User: What chemical problem does this site on Bacillus acylphosphatase pose for a nanobody?

Target: MNAVSIIIEGHVQGVGFRYFTALEAANHHVTGWVRNTSDGNVEIEAEGPPLNIQAFIHKVSKGPQFADVTNVSVRELDSIKGYEKFNIKY

Starting nanobody: QVQLVESGGGSVQAGGSLRLSCAASGRTFSRLTMAWFRQAPGKERENVAVISKNGGSTYYAESVKGRFTISRDNAKNTVYLQMNSLKPEDTAVYYCAAAYLETPGGLRESFVAYWGQGTQVTVSS

Advisor: The site spans a helix and neighboring strands, mixing greasy side chains with polar groups and exposed backbone. A binder has to cover the greasy parts while replacing the hydrogen bonds that buried polar groups would otherwise make with water. Every structure and outcome here comes from prediction, with no binding measured. Residues are numbered sequentially along each chain, without an antibody numbering scheme.

User: For the first step, valine in place of the binder's Leu101, in CDR3: keep or toss?

Advisor: Toss; predicted binding worsens. Leucine rests against the target's Val74 and Arg75, whereas the valine variant has no reliable placement. Valine is shorter and branches near the backbone, so it may not reach that strand.

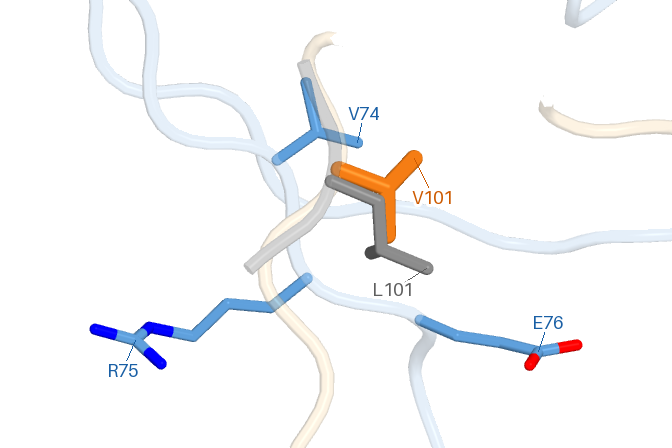
Valine in place of Leu101 near the target's Val74, Arg75 and Glu76, with the old side chain gray, the new one orange and the target blue. The close-ups each come from a single predicted structure, whose polar contacts are dashed; the text goes by what most predictions agree on, which may be fewer bonds.

User: Is tryptophan in place of Phe111, also in CDR3, an upgrade or a downgrade?

Advisor: A predicted upgrade, making this the best design so far. Phenylalanine touches the target's Val4 and Glu76. Tryptophan keeps both, reaches Asn2 and hydrogen-bonds to Glu76. Its broader ring, which carries an NH, seems to outweigh the loss of the binder's Tyr100 contact with Ser61 and Val112 backbone bond to Gln54.

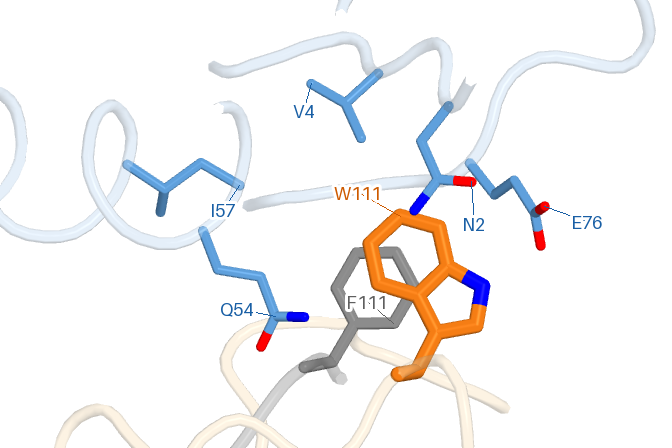
Tryptophan in place of Phe111, with the target's Asn2, Val4, Gln54, Ile57 and Glu76.

User: Does leucine in place of the binder's Tyr100 push affinity up or down?

Advisor: Sharply down, by prediction. This CDR3 tyrosine lies against Ile57 and His58 on the target's helix and hydrogen-bonds to His58. Leucine offers neither a flat ring nor a hydroxyl, which may be why no convincing complex emerges.

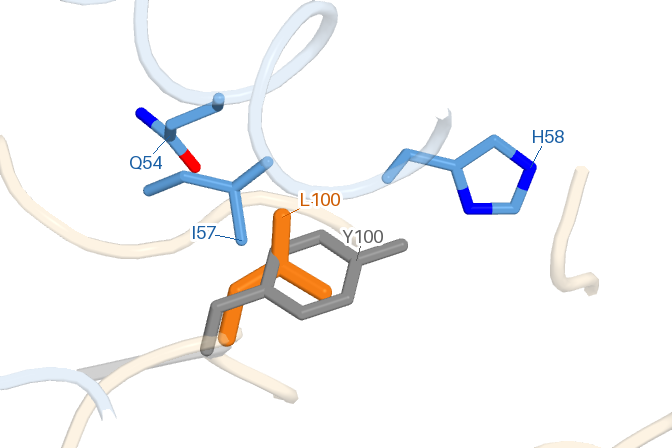
Leucine in place of Tyr100, laid onto the earlier pose beside the target's Gln54, Ile57 and His58.

User: Phenylalanine in place of Tyr100: keep or toss?

Advisor: Toss; modelled binding weakens. The ring keeps the target's Ile57 and gains Ser61, Val72 and Val74, while the binder's Arg31 adds a bond to the Thr70 backbone. But the ring leaves His58, suggesting that the new contacts do not repay losing that part of the helix.

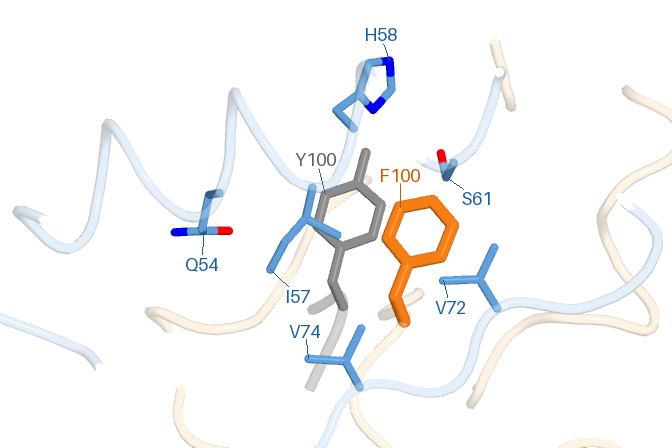
Phenylalanine in place of Tyr100, with the target's Gln54, Ile57, His58, Ser61, Val72 and Val74.

User: Is serine in place of Lys53, in the binder's CDR2, an upgrade or a downgrade?

Advisor: A large predicted downgrade. Lysine hydrogen-bonds to the target's Asn71 and the backbone of Val72. Serine is probably too short to bridge that gap, and the variant finds no dependable pose.

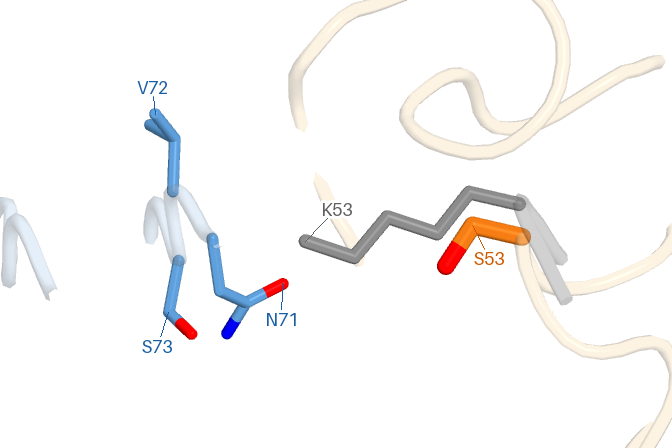
Serine in place of Lys53, with the target's Asn71, Val72 and Ser73.

User: And does arginine in place of Lys53 move affinity up or down?

Advisor: Far down in the prediction, again without a trustworthy pose. Arginine has length and positive charge, so those alone are not enough. Lysine's compact tip may fit the target's Asn71 and Val72 better than a broad, flat one.

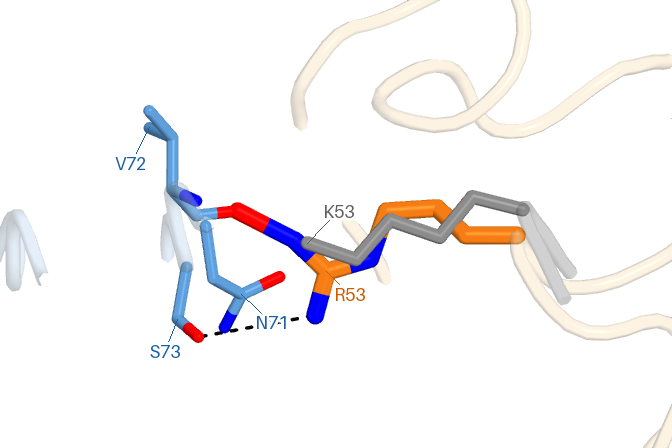
Arginine in place of Lys53, with the target's Asn71, Val72 and Ser73.

User: Tryptophan in place of the binder's Tyr100: keep or toss?

Advisor: Keep; predicted binding improves greatly, and this becomes the best design so far. Tryptophan gives up the hydrogen bond to the target's His58 but still covers that residue and Ile57, adds Gln54 and Ser61, and bonds to Gln54 through its own backbone. The binder's Trp111 also gains Pro50 and Gln54, and Glu102 adds a bond to the Val74 backbone. Broad coverage of the helix apparently matters more than the hydroxyl.

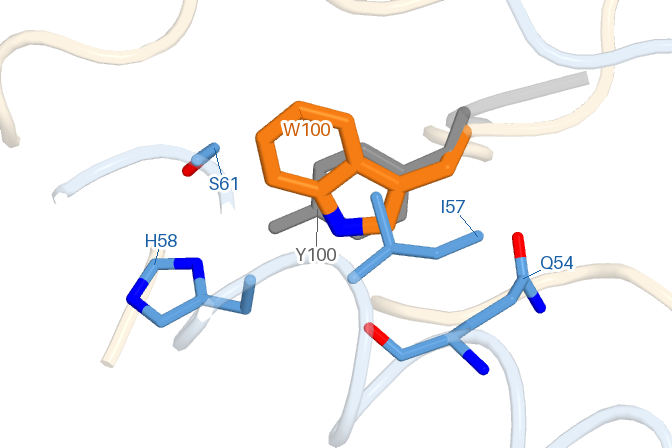
Tryptophan in place of Tyr100, with the target's Gln54, Ile57, His58 and Ser61.

User: Is asparagine in place of Tyr114, at the end of CDR3, an upgrade or a downgrade?

Advisor: Neither; a sideways move in the prediction, so tyrosine stays. Its hydrogen bond to the target's His58 goes and asparagine makes no lasting contact, while the binder's Trp100 picks up Val72. That bond seems dispensable.

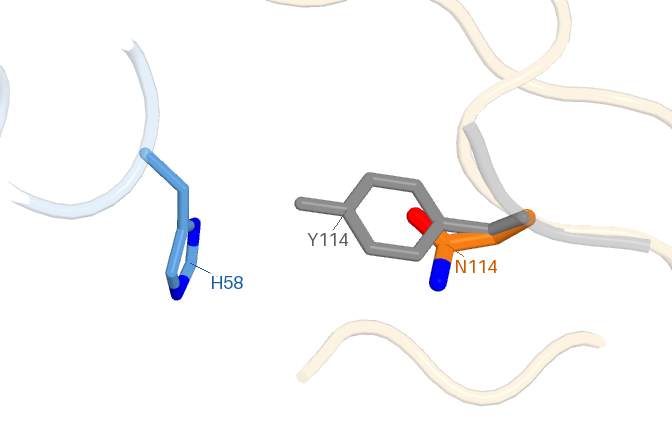
Asparagine in place of Tyr114, with the target's His58.

User: Which way does leucine in place of the binder's Trp111 push affinity?

Advisor: Steeply down, as modelled. Tryptophan now touches the target's Asn2, Val4, Pro50, Ile53, Gln54 and Glu76, with a backbone bond to Gln54. Leucine probably cannot span strands and helix together, and the variant has no credible placement.

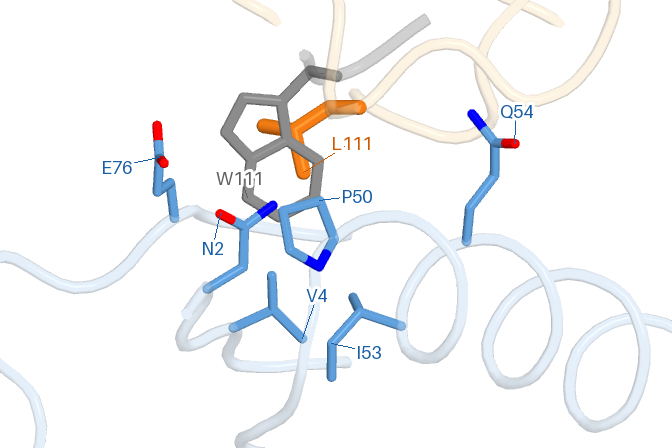
Leucine in place of Trp111, with the target's Asn2, Val4, Pro50, Ile53, Gln54 and Glu76.

User: Phenylalanine in place of the binder's Leu101: keep or toss?

Advisor: Toss; computed binding is much worse. Leucine sits against the target's Arg75 and Glu76 here, and the ring leaves the pose uncertain. Since valine also loses, this spot appears to select for shape as well as greasiness.

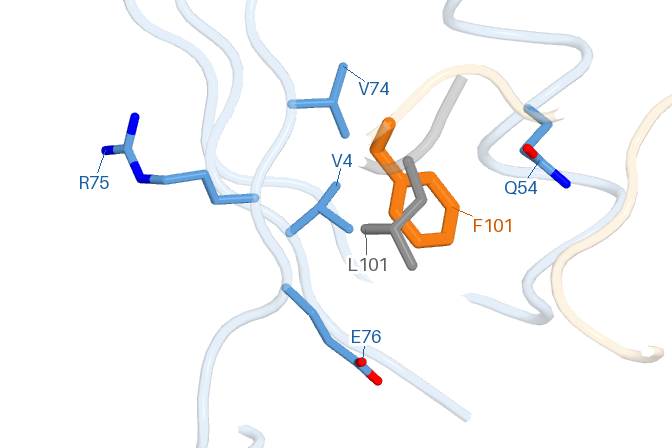
Phenylalanine in place of Leu101, laid onto the earlier pose beside the target's Val4, Gln54, Val74, Arg75 and Glu76.

User: Is phenylalanine in place of Arg108, in CDR3, an upgrade or a downgrade?

Advisor: A severe predicted downgrade. Arginine forms a salt bridge with the target's Glu76, which a neutral ring cannot replace. Losing that charge pair plausibly explains why no reliable complex forms.

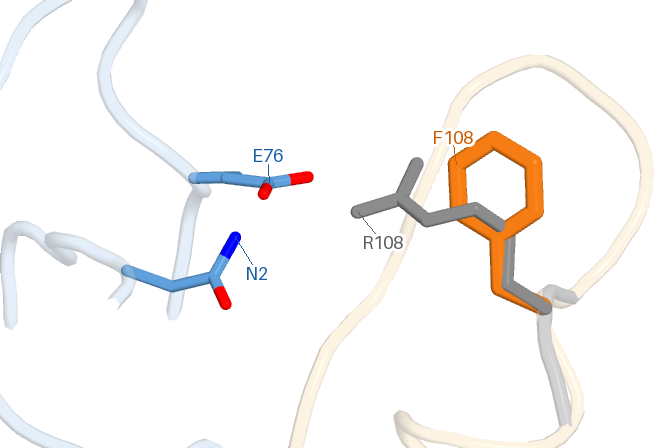
Phenylalanine in place of Arg108, laid onto the earlier pose beside the target's Asn2 and Glu76.

User: With Trp100 now in the binder, does arginine in place of Lys53 push affinity up or down?

Advisor: Far down again, by prediction, although arginine makes the same bonds to the target's Asn71 and Val72 backbone. Elsewhere the binder's Tyr114 gains packing on His58, and Arg31 loses a bond to the Ser61 backbone. These small shifts do not readily explain so large a drop.

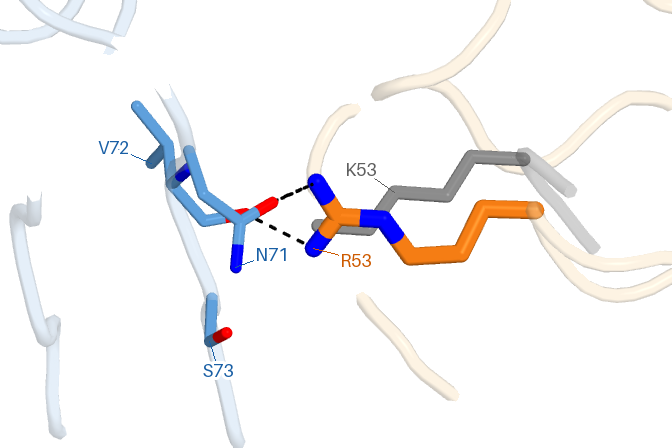
Arginine in place of Lys53 in the Trp100 design, with the target's Asn71, Val72 and Ser73.

User: Methionine in place of Arg31, in CDR1: keep or toss?

Advisor: Keep; predicted binding improves, giving a new best design so far. Arginine bonds to the backbone of the target's Ser61 and Val69, whereas methionine lies along Thr70, Asn71 and Val72. The binder's Arg27 takes over the Val69 bond, Lys53 adds one to Ser73, and Trp100 reaches Val72. The gain may come from adding packing while a neighbor satisfies the backbone.

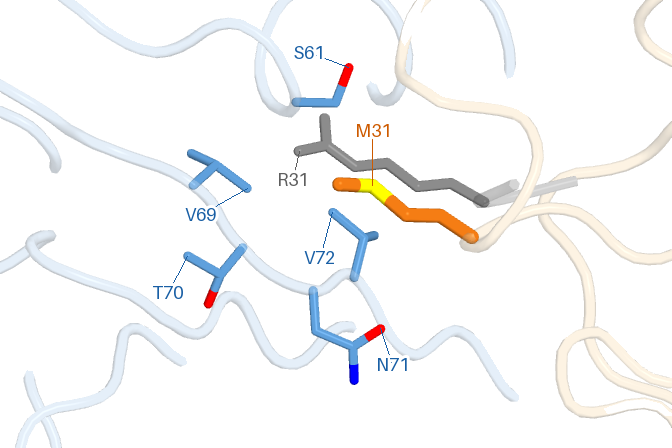
Methionine in place of Arg31, with the target's Ser61, Val69, Thr70, Asn71 and Val72.

User: Is tyrosine in place of that Met31 an upgrade or a downgrade?

Advisor: Neither, as predicted, so methionine remains. Tyrosine covers the same target stretch, Thr70 to Val72, and bonds to the Val69 backbone, while the binder's Arg27 lets go of it. One bond seems simply to replace another.

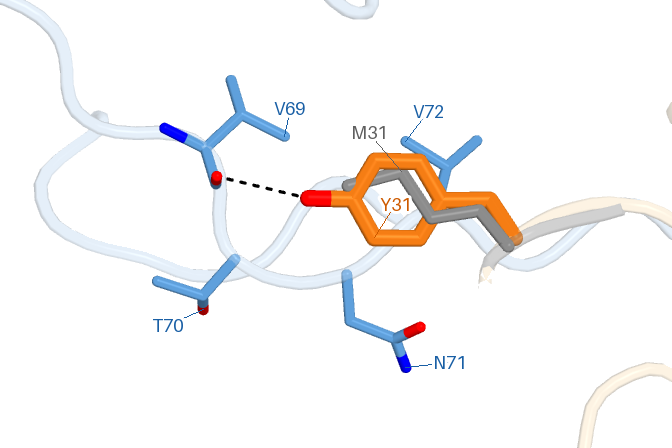
Tyrosine in place of Met31, with the target's Val69, Thr70, Asn71 and Val72.

User: Does alanine in place of Val112, in CDR3, push affinity up or down?

Advisor: Neither direction, the prediction suggests, and valine stays. Valine only grazes the target's Leu51, and alanine just brushes Leu51 and Gln54, so there is probably little to lose.

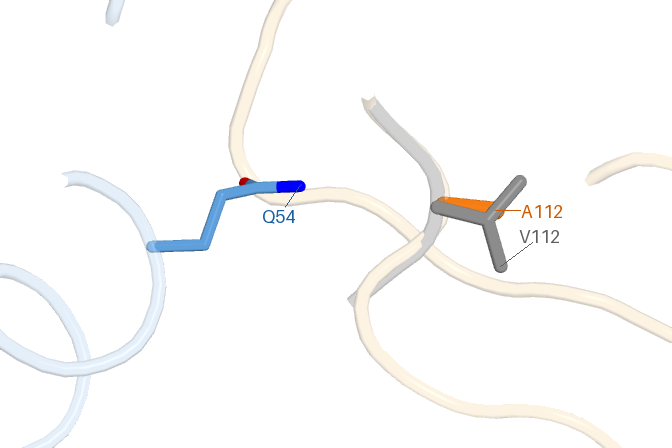
Alanine in place of Val112, with the target's Gln54.

User: Alanine in place of Glu102, in the same loop: keep or toss?

Advisor: Either; predicted binding is about the same, and glutamate is retained. Alanine loses the packing on the target's Ser73 and the side-chain bond to the Val74 backbone, and the binder's Arg27 releases Val69. The backbone-to-backbone bond with Val74 survives, and may be what counts here.

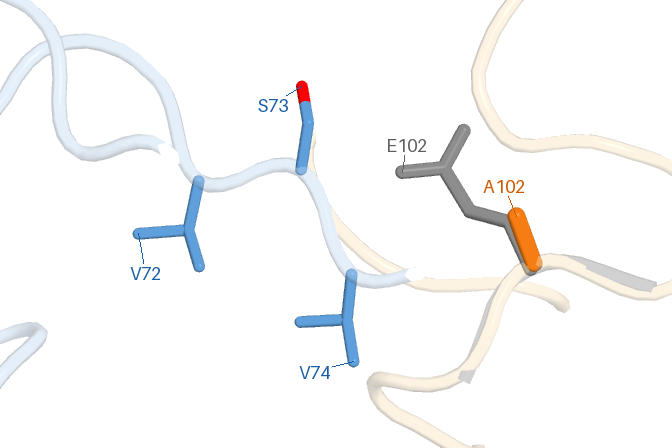
Alanine in place of Glu102, with the target's Val72, Ser73 and Val74.

User: Is phenylalanine in place of the binder's Trp111, the original residue, an upgrade or a downgrade?

Advisor: A large predicted downgrade. Phenylalanine touches only the target's Asn2 and Glu76, giving up Val4, Pro50, Ile53 and Gln54. The binder's Trp100, Glu102 and Ser110 gain contacts, but Arg27, Lys53 and both aromatic positions lose hydrogen bonds. The larger ring seems to hold the loop against the helix.

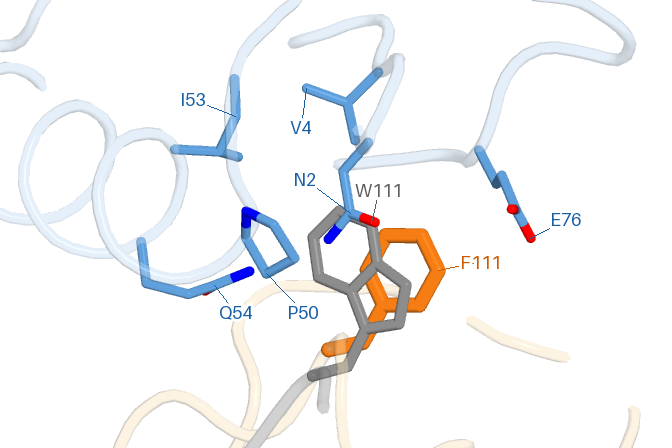
Phenylalanine in place of Trp111, with the target's Asn2, Val4, Pro50, Ile53, Gln54 and Glu76.

User: Does valine in place of Ala113, in CDR3, push affinity up or down?

Advisor: A long way down, as computed. Both residues touch the target's Gln54, but with valine the binder's Arg27 loses Val69 and Met31 loses Asn71. The extra bulk may nudge the nanobody out of position, though the contacts leave the cause unclear.

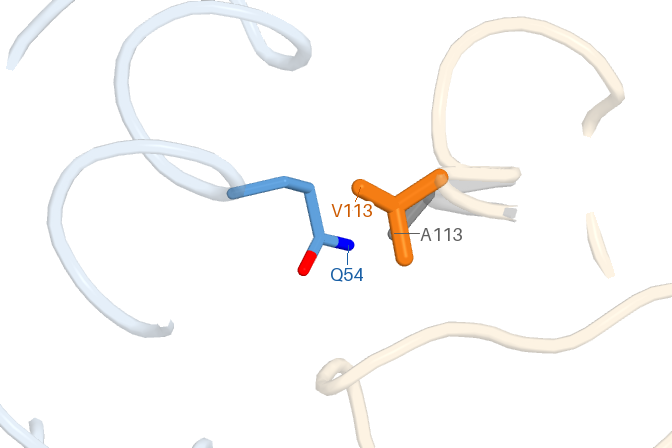
Valine in place of Ala113, with the target's Gln54.

User: Aspartate in place of the binder's Leu101: keep or toss?

Advisor: Toss; predicted binding falls heavily, with no convincing pose. Leucine lies across the target's Val74, Arg75 and Glu76. Aspartate removes that greasy surface and brings a negative charge near Glu76, both probably costly despite the nearby Arg75.

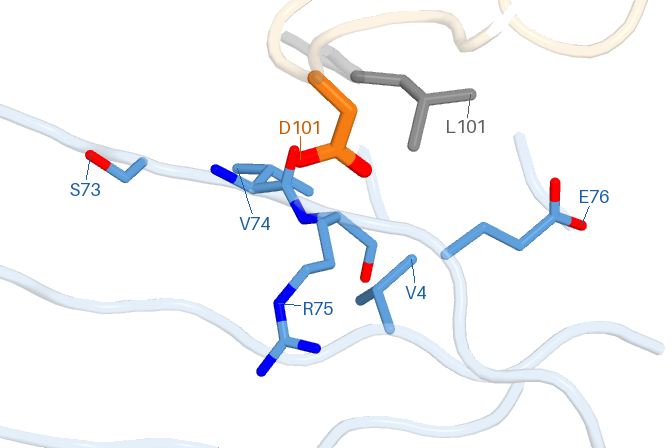
Aspartate in place of Leu101, laid onto the earlier pose beside the target's Val4, Ser73, Val74, Arg75 and Glu76.

User: Which design comes out best overall?

Advisor: The one with tryptophan in place of both Phe111 and Tyr100, and methionine in place of Arg31. Its predicted binding is far better than the starting design's, and its interface is modelled with confidence.

Final nanobody: QVQLVESGGGSVQAGGSLRLSCAASGRTFSMLTMAWFRQAPGKERENVAVISKNGGSTYYAESVKGRFTISRDNAKNTVYLQMNSLKPEDTAVYYCAAAWLETPGGLRESWVAYWGQGTQVTVSS

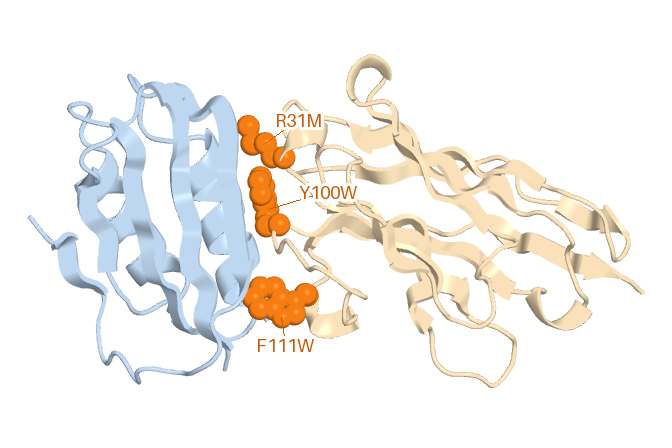
The final complex, with the target pale blue, the binder pale orange and the changed side chains as orange spheres.

User: So what does this target want from a binder?

Advisor: The predictions favor two broad aromatic side chains in CDR3: Trp100 along the target's helix from Gln54 to Ser61, and Trp111 bridging the start of that helix and the strand bearing Asn2 and Val4. Along the target's strand from Thr70 to Glu76, they favor the binder's methionine or tyrosine at 31 for packing, lysine at 53 for hydrogen bonds, leucine at 101 for a close greasy fit, and Arg108 to pair with Glu76. The binder's side chains at 102, 112 and 114 each tolerate the smaller replacement tried.

The predictions argue against smaller side chains at binder positions 100 and 111, serine or arginine at 53, and valine, phenylalanine or aspartate at 101. They also disfavor trading the charge at 108 for a neutral ring, or enlarging Ala113 to valine.